# Nanobody replacements against an RsbU N-terminal domain

The target was an actinomycete protein containing the N-terminal domain of the phosphoserine phosphatase RsbU. Its site spanned helices and adjoining loops, mixing hydrophobic and charged side chains.

Target sequence: MTAHADLLRDYRSAFLRHLSRHEESSLTAGYQLGRGALAAGQSLLEVVRVHHEVLVEVLVDGPADEVPEVARAASDFLTEVLASYDMARRG

Starting nanobody: QVQLQESGGGLVQAGGSLRLSCAASGNLSSFLGVGWYRQAPGKEREFVAGIYGSLPEYADSVKGRFTISRDNAKNTVYLQMNSLKPEDTAVYYCAAFRFSTRRYYWGQGTQVTVSS

Co-folded model of the target and the binder:
Amino acid sequence: MTAHADLLRDYRSAFLRHLSRHEESSLTAGYQLGRGALAAGQSLLEVVRVHHEVLVEVLVDGPADEVPEVARAASDFLTEVLASYDMARRG
Amino acid sequence: QVQLQESGGGLVQAGGSLRLSCAASGNLSSFLGVGWYRQAPGKEREFVAGIYGSLPEYADSVKGRFTISRDNAKNTVYLQMNSLKPEDTAVYYCAAFRFSTRRYYWGQGTQVTVSS
Repeated sequence: MTAHADLLRDYRSAFLRHLSRHEESSLTAGYQLGRGALAAGQSLLEVVRVHHEVLVEVLVDGPADEVPEVARAASDFLTEVLASYDMARRG
Repeated sequence: QVQLQESGGGLVQAGGSLRLSCAASGNLSSFLGVGWYRQAPGKEREFVAGIYGSLPEYADSVKGRFTISRDNAKNTVYLQMNSLKPEDTAVYYCAAFRFSTRRYYWGQGTQVTVSS
């Protein structure tokens, strides 16, 4: 079992929760995922690669007119995931 | 516009199974997100399961027991509910969510009652 595969599985689940609930508490899962990834020494770049992989999975074969708002939701989620990385760099 | 109609609810003993269906009057595949919510008396409506693109997602309380699926040929979404518990008692609503307008489209609901 690889670190990439574990991150992908966890990211997918947290991202889908964000999409399915459309509420403030769903971003907490993103923040906690990012904290865990940072603590485990996972690369910020690998987190971003996983984000884009999950986003493509959600959008493939989907209706084109949904893309702008899903992309906006994805941006909000990624920002929360990366919060701990941003704080560590400043700190 | 889409109109959604649930069916398949009823009374079942704990440990039993039910299969809910949601028939759509419009093109359900035009929605990226479709799914099921439920509301028990005195509680807020809560998410149960959804399909987003090709990916399903479930509330923690139902993972491993419920399975959502979609049949594009029949313009229908299903919720297979196994190992039912009294805590699953609620009115179940089919929902479609249009991200571009942030609008939910709801069915009228179907009652599921799980007796101990």

Structures and outcomes alike came from computed predictions, not measurements. Numbering runs sequentially along each chain. Each mutant was compared with the working design, the best so far. Replaced residues belong to the nanobody, and their contact partners to the target.

## Tyr52→Asn, Ser100→Gly

Asparagine went in place of Tyr52, which lay against target Leu16, Leu19 and Ser20, and glycine in place of Ser100, which hydrogen-bonded to Glu66. The modelled interface was about as strong, so the starting design stayed. Asn52 hydrogen-bonded to Ser20 and Gly100 kept the backbone bond to Glu66, perhaps offsetting the lost side chains.

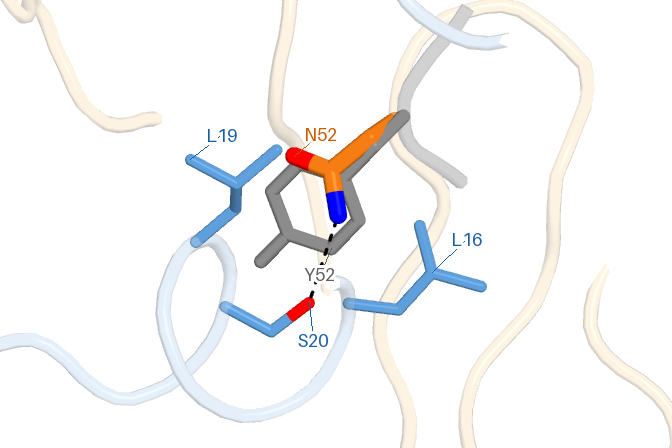
Asparagine in place of Tyr52 near Leu16, Leu19 and Ser20, with old side chain gray, new orange and target blue. In every panel, a dashed line is a polar contact in that particular model; some don't hold up in repeat predictions, and the text doesn't count them.

## Gly33→Met, Arg103→Gln

This mutant had methionine in place of Gly33 and glutamine in place of Arg103, neither previously in steady contact. Predicted to bind better, it became the working design. Met33 only grazed target Ser20 and Gln103 made no lasting contact, but nanobody Tyr52 gained hydrogen bonds to Ser20 and Leu16's backbone, suggesting an indirect benefit.

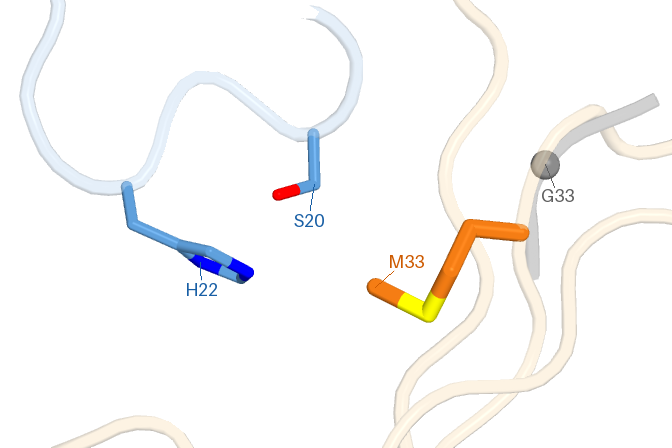
Methionine in place of Gly33, near target Ser20 and His22.

## Leu55→Arg, Tyr58→Val

Arginine went in place of Leu55, which contacted target Leu16, Glu57 and Val58, and valine in place of Tyr58, whose backbone bonded to Arg17. The change greatly hurt predicted binding. Although the backbone bond survived and Arg55 paired with target Glu57, leaving Leu16 and approaching positive Arg12 may have cost more.

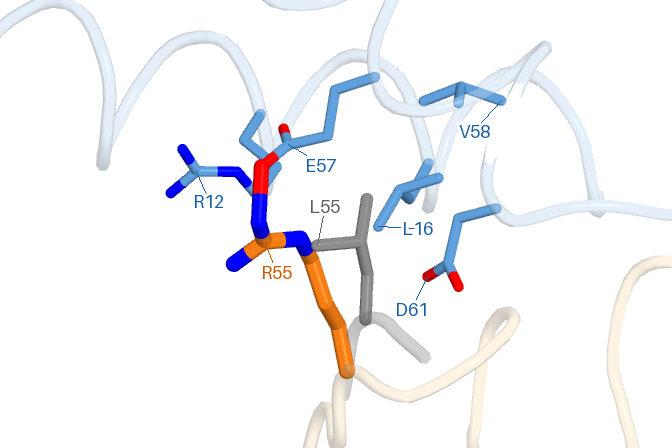
Arginine in place of Leu55, near target Arg12, Leu16 and Glu57.

## Leu32→Asn, Arg102→Ser

Asparagine in place of Leu32, which touched target Leu19, accompanied serine in place of Arg102, which salt-bridged Glu69. Predicted affinity fell. Asn32 shifted to Glu66 and Ser102 merely brushed Arg21, so either lost contact could have been responsible.

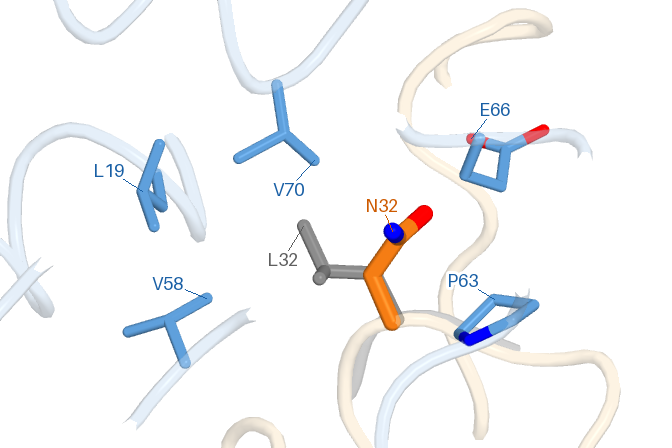
Asparagine in place of Leu32, near target Leu19 and Glu66.

## Tyr52→Asn, Gly53→Asn

Asparagine went in place of both Tyr52, hydrogen-bonded to target Leu16 and Ser20, and Gly53, which skimmed Asp61. The modelled interface held about level, and the working design stayed. Asn52 lost those bonds, but Asn53 bonded to Asp61's backbone, possibly compensating.

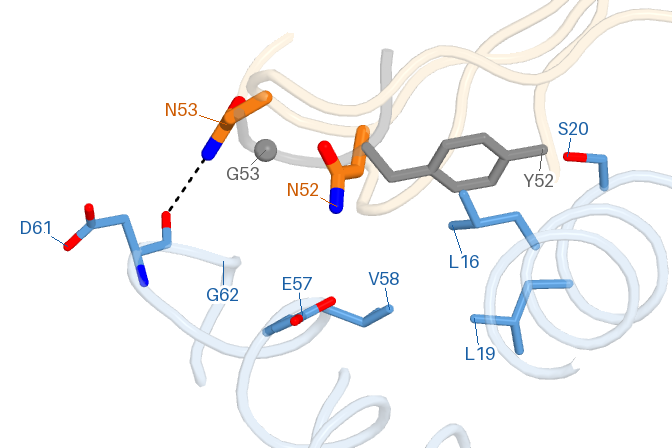
Asparagines in place of Tyr52 and Gly53, near target Leu16, Ser20 and Asp61.

## Gly53→Lys, Phe97→Asp

This mutant had lysine in place of Gly53, beside target Asp61, and aspartate in place of Phe97, which rested on Ser20. It was predicted to bind far worse. No reliable complex emerged, leaving the cause unclear.

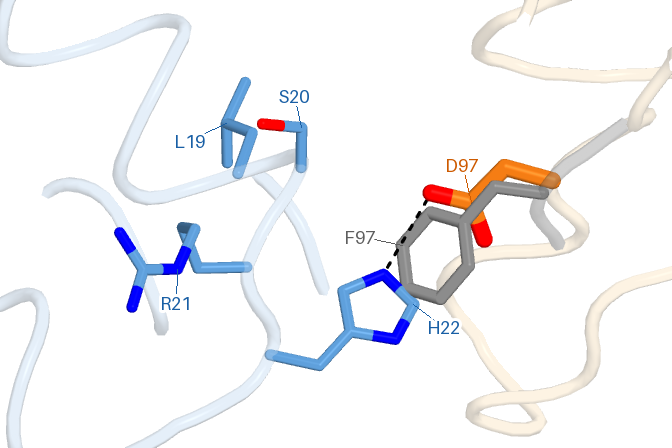
Aspartate in place of Phe97, near target Ser20 and His22.

## Leu32→Tyr, Phe99→Trp

Tyrosine went in place of Leu32, against target Leu19, and tryptophan in place of Phe99, against Leu19, Glu69, Val70 and Ala73. Predicted binding suffered badly. Both rings made extensive contact, but the nanobody's CDR2 loop lost hydrogen bonds to Leu16 and Arg17, suggesting that the bulk displaced it.

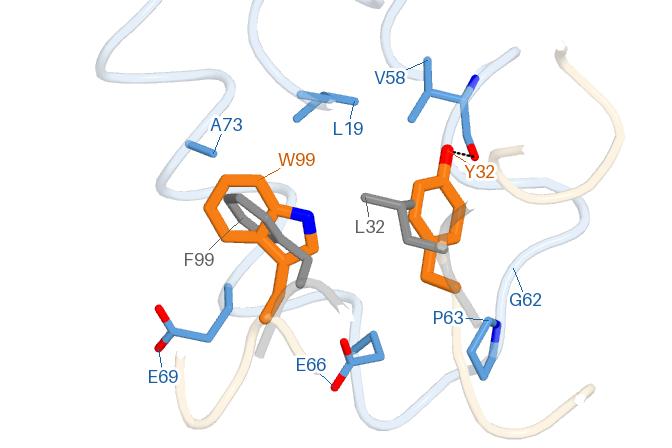
Tyrosine and tryptophan in place of Leu32 and Phe99, near target Leu19, Val58 and Glu69.

## Tyr52→Arg, Phe99→Tyr

Arginine in place of Tyr52, which held target Leu16 and Ser20, accompanied tyrosine in place of Phe99, on the patch around Val70. Computed affinity dropped steeply. The model found no dependable placement; added polarity beside hydrophobic surfaces was one possible cause.

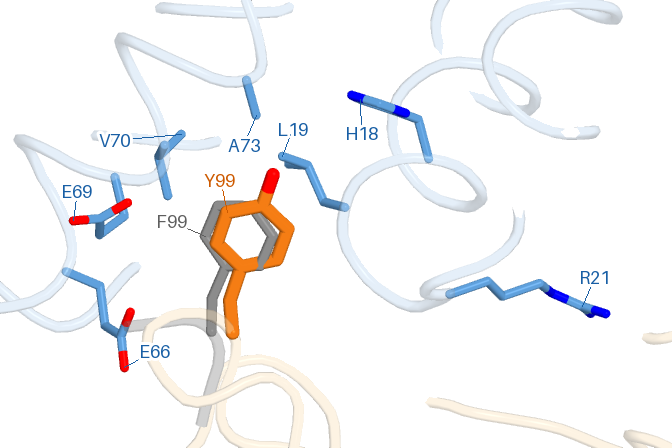
Tyrosine in place of Phe99, near target Leu19, Val70 and Ala73.

## Ser30→Asn, Phe31→Tyr

Asparagine went in place of Ser30 and tyrosine in place of Phe31, both lightly touching target Pro63. The modelled interface strengthened, making this the working design. Their own contacts stayed marginal and explained little. Nanobody Arg102 left Glu69, while Arg98 gained salt bridges to Asp65 and Glu66, though it had also done so in a poorer mutant.

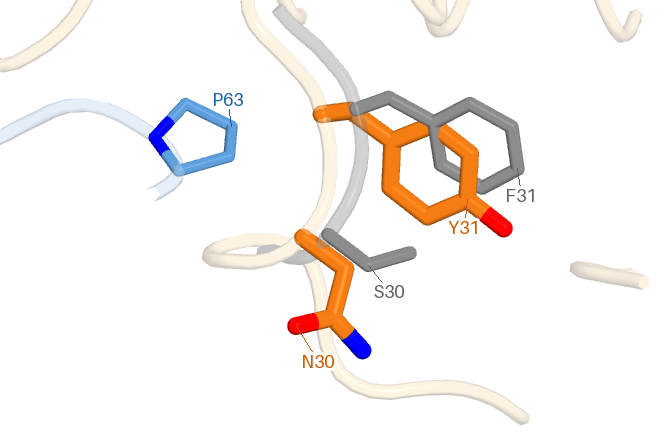
Asparagine and tyrosine in place of Ser30 and Phe31, near target Pro63.

## Glu57→Asn, Tyr58→Trp

This mutant had asparagine in place of Glu57, which bonded to target Ser13 and Arg17, and tryptophan in place of Tyr58, backbone-bonded to Arg17. It was expected to bind worse. Asn57 only lay against Leu16, Trp58 hardly reached Arg17, and nanobody Asp60 lost its salt bridge there. Releasing that arginine probably mattered.

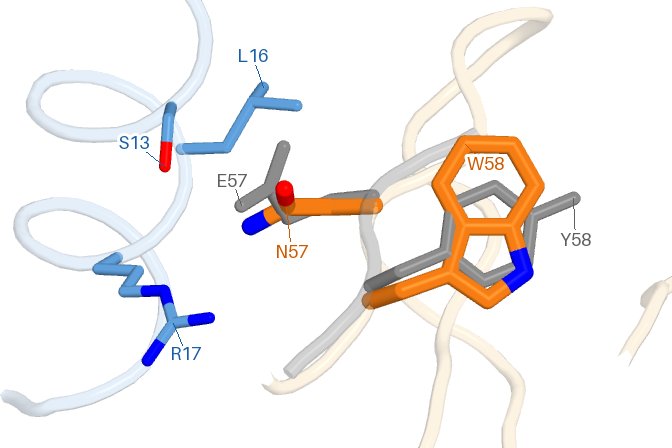
Asparagine and tryptophan in place of Glu57 and Tyr58, near target Ser13, Leu16 and Arg17.

## Glu57→Asp, Arg98→Ser

Aspartate went in place of Glu57, partner of target Ser13 and Arg17, and serine in place of Arg98, salt-bridged to Asp65 and Glu66. The change severely hurt predicted binding. Asp57 kept its partners, but Ser98 only hydrogen-bonded to Glu66 and nanobody Asp60 left Arg17, implicating weaker charge pairing.

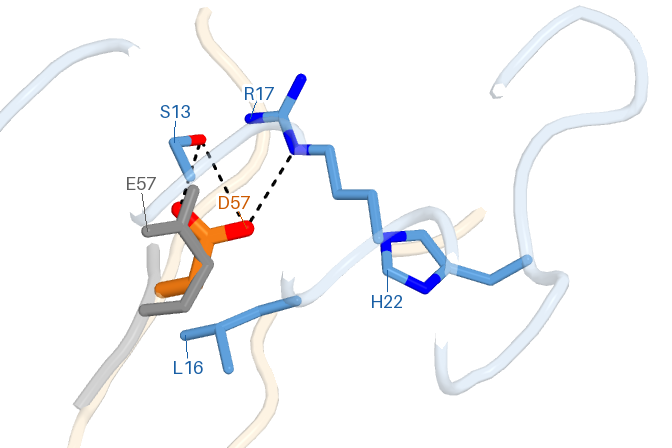
Aspartate in place of Glu57, near target Ser13 and Arg17.

## Leu32→Ile, Ser100→Ala

Isoleucine in place of Leu32, against target Leu19, accompanied alanine in place of Ser100, hydrogen-bonded to Glu66. Predicted affinity declined. Both new residues made only backbone bonds to Glu66. Since an earlier mutant tolerated losing the serine hydroxyl, the missing Leu19 contact seemed the likelier cause.

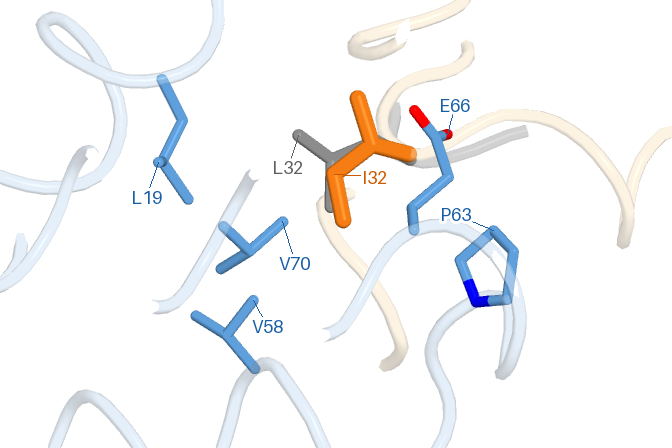
Isoleucine in place of Leu32, near target Leu19 and Glu66.

## Asn30→Ser, Gly53→Leu

Serine went in place of Asn30, which brushed target Pro63, and leucine in place of Gly53, close to Val58, Asp61 and Gly62. The modelled interface weakened greatly. No credible complex formed; serine had worked at 30 before, so crowding by leucine was plausible.

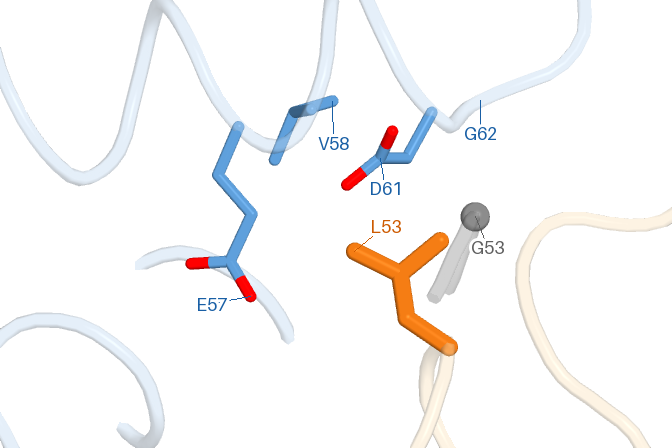
Leucine in place of Gly53, near target Val58, Asp61 and Gly62.

## Tyr31→Thr, Phe99→Asn

This mutant had threonine in place of Tyr31, beside target Pro63, and asparagine in place of Phe99, which covered Leu19, Val70 and Ala73. It was predicted to be a much poorer binder. Its position was unresolved, perhaps because asparagine suited that hydrophobic patch badly.

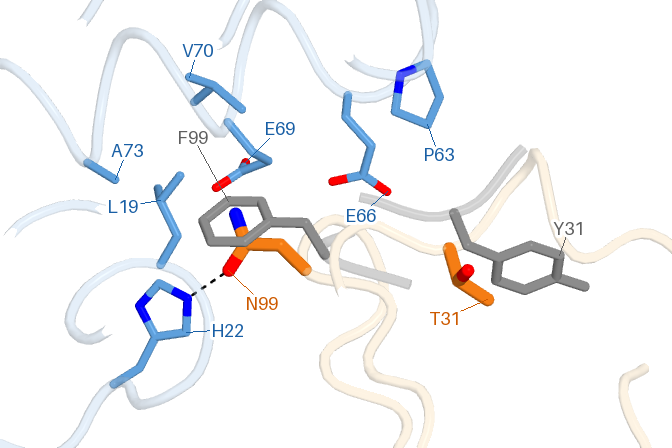
Threonine and asparagine in place of Tyr31 and Phe99, near target Leu19, Pro63 and Val70.

## Phe99→Trp, Ser100→His

Tryptophan went in place of Phe99, on the same target patch, and histidine in place of Ser100, bonded to Glu66. Predicted binding suffered heavily. Trp99 reached Arg21 but left Val70, and His100 lacked serine's side-chain hydrogen bond. The larger pair may have fitted poorly.

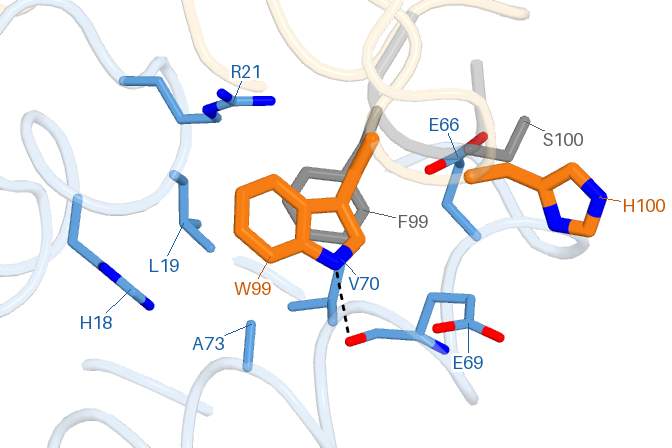
Tryptophan and histidine in place of Phe99 and Ser100, near target Arg21, Glu66 and Val70.

## Leu32→Phe, Gly53→Ser

Phenylalanine in place of Leu32, against target Leu19, accompanied serine in place of Gly53, near Asp61. Computed affinity fell sharply. Phe32 added Val58 and Val70, and Ser53 bonded to the Asp61 and Gly62 backbone. Nanobody Phe97 left Ser20, but the contacts did not readily explain so large a loss.

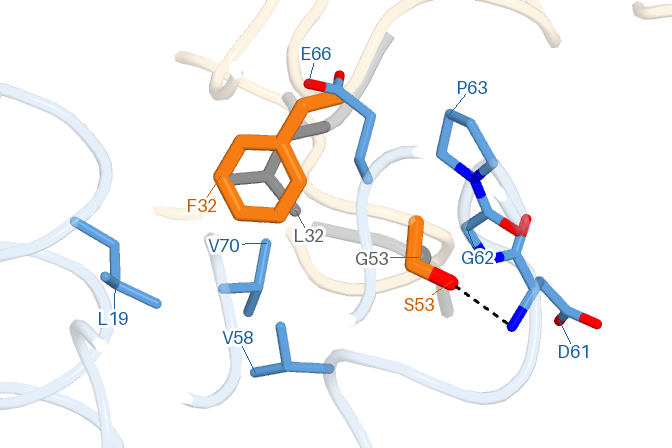
Phenylalanine and serine in place of Leu32 and Gly53, near target Leu19, Asp61 and Val70.

## Asn30→Asp, Tyr31→Glu

Aspartate went in place of Asn30 and glutamate in place of Tyr31, both skimming target Pro63. The modelled interface was far weaker, with no trustworthy arrangement. Nearby target Asp61, Asp65 and Glu66 may have repelled the added acids.

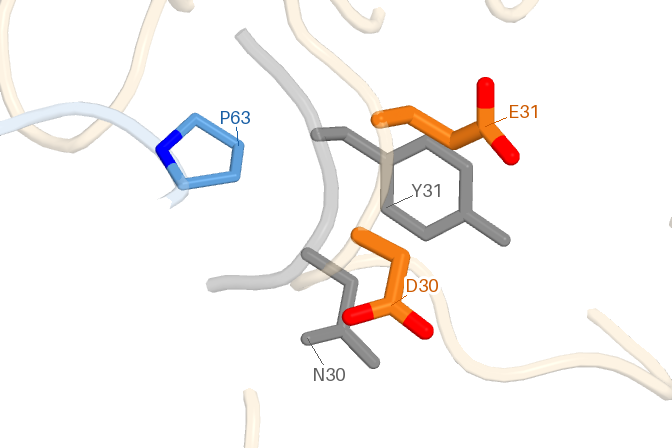
Aspartate and glutamate in place of Asn30 and Tyr31, near target Pro63.

## Pro56→Thr, Phe99→Leu

This mutant had threonine in place of Pro56, which lacked steady contact, and leucine in place of Phe99, against target Leu19, Glu69, Val70 and Ala73. Predicted to bind better, it became the working design. Thr56 grazed Leu16, while Leu99 kept Glu69, Val70 and the backbone bond to Glu66. A more compact hydrophobe or a relaxed CDR2 could have helped.

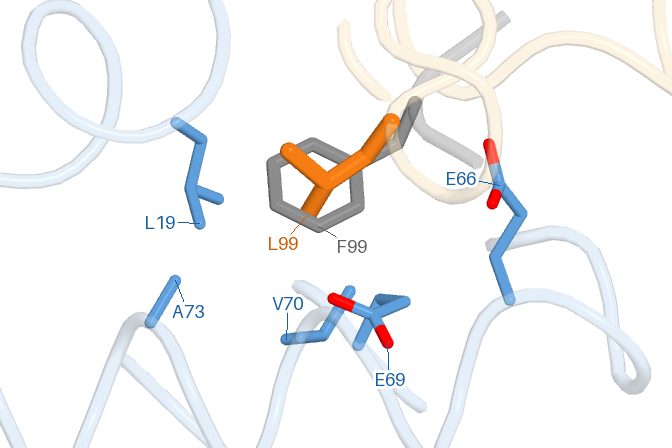
Leucine in place of Phe99, near target Glu66, Glu69 and Val70.

## The resulting design

That mutant was the overall best, with a confidently modelled interface and far better predicted binding than the start. It carried Asn30, Tyr31, Met33, Thr56, Leu99 and Gln103.

Final nanobody: QVQLQESGGGLVQAGGSLRLSCAASGNLSNYLMVGWYRQAPGKEREFVAGIYGSLTEYADSVKGRFTISRDNAKNTVYLQMNSLKPEDTAVYYCAAFRLSTRQYYWGQGTQVTVSS

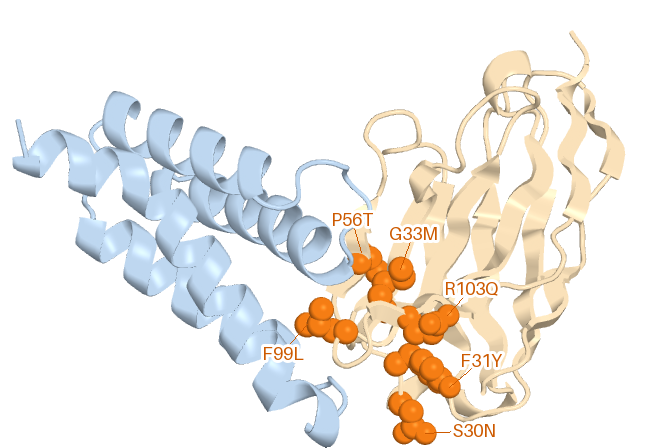
The final complex, target pale blue and nanobody pale orange, with changed side chains as orange spheres.

## What the target wanted

Because replacements came in pairs, individual preferences remained inferences. The predictions favored moderately sized hydrophobic side chains at nanobody 32, 55 and 99, leucine in each case, covering target Leu16, Leu19 and Val70. They also favored complementary charges: nanobody Glu57 and Asp60 at target Arg17, and nanobody Arg98 at target Asp65 and Glu66.

Nanobody Tyr52 and Phe97 met target Ser20, although asparagine was tolerated at 52, and the backbone at 99 and 100 held target Glu66. The predictions disfavored mutants with aromatics at 32, tryptophan, tyrosine or asparagine at 99, lysine, leucine or serine at 53, arginine at 52 or 55, or acids at 30 and 31.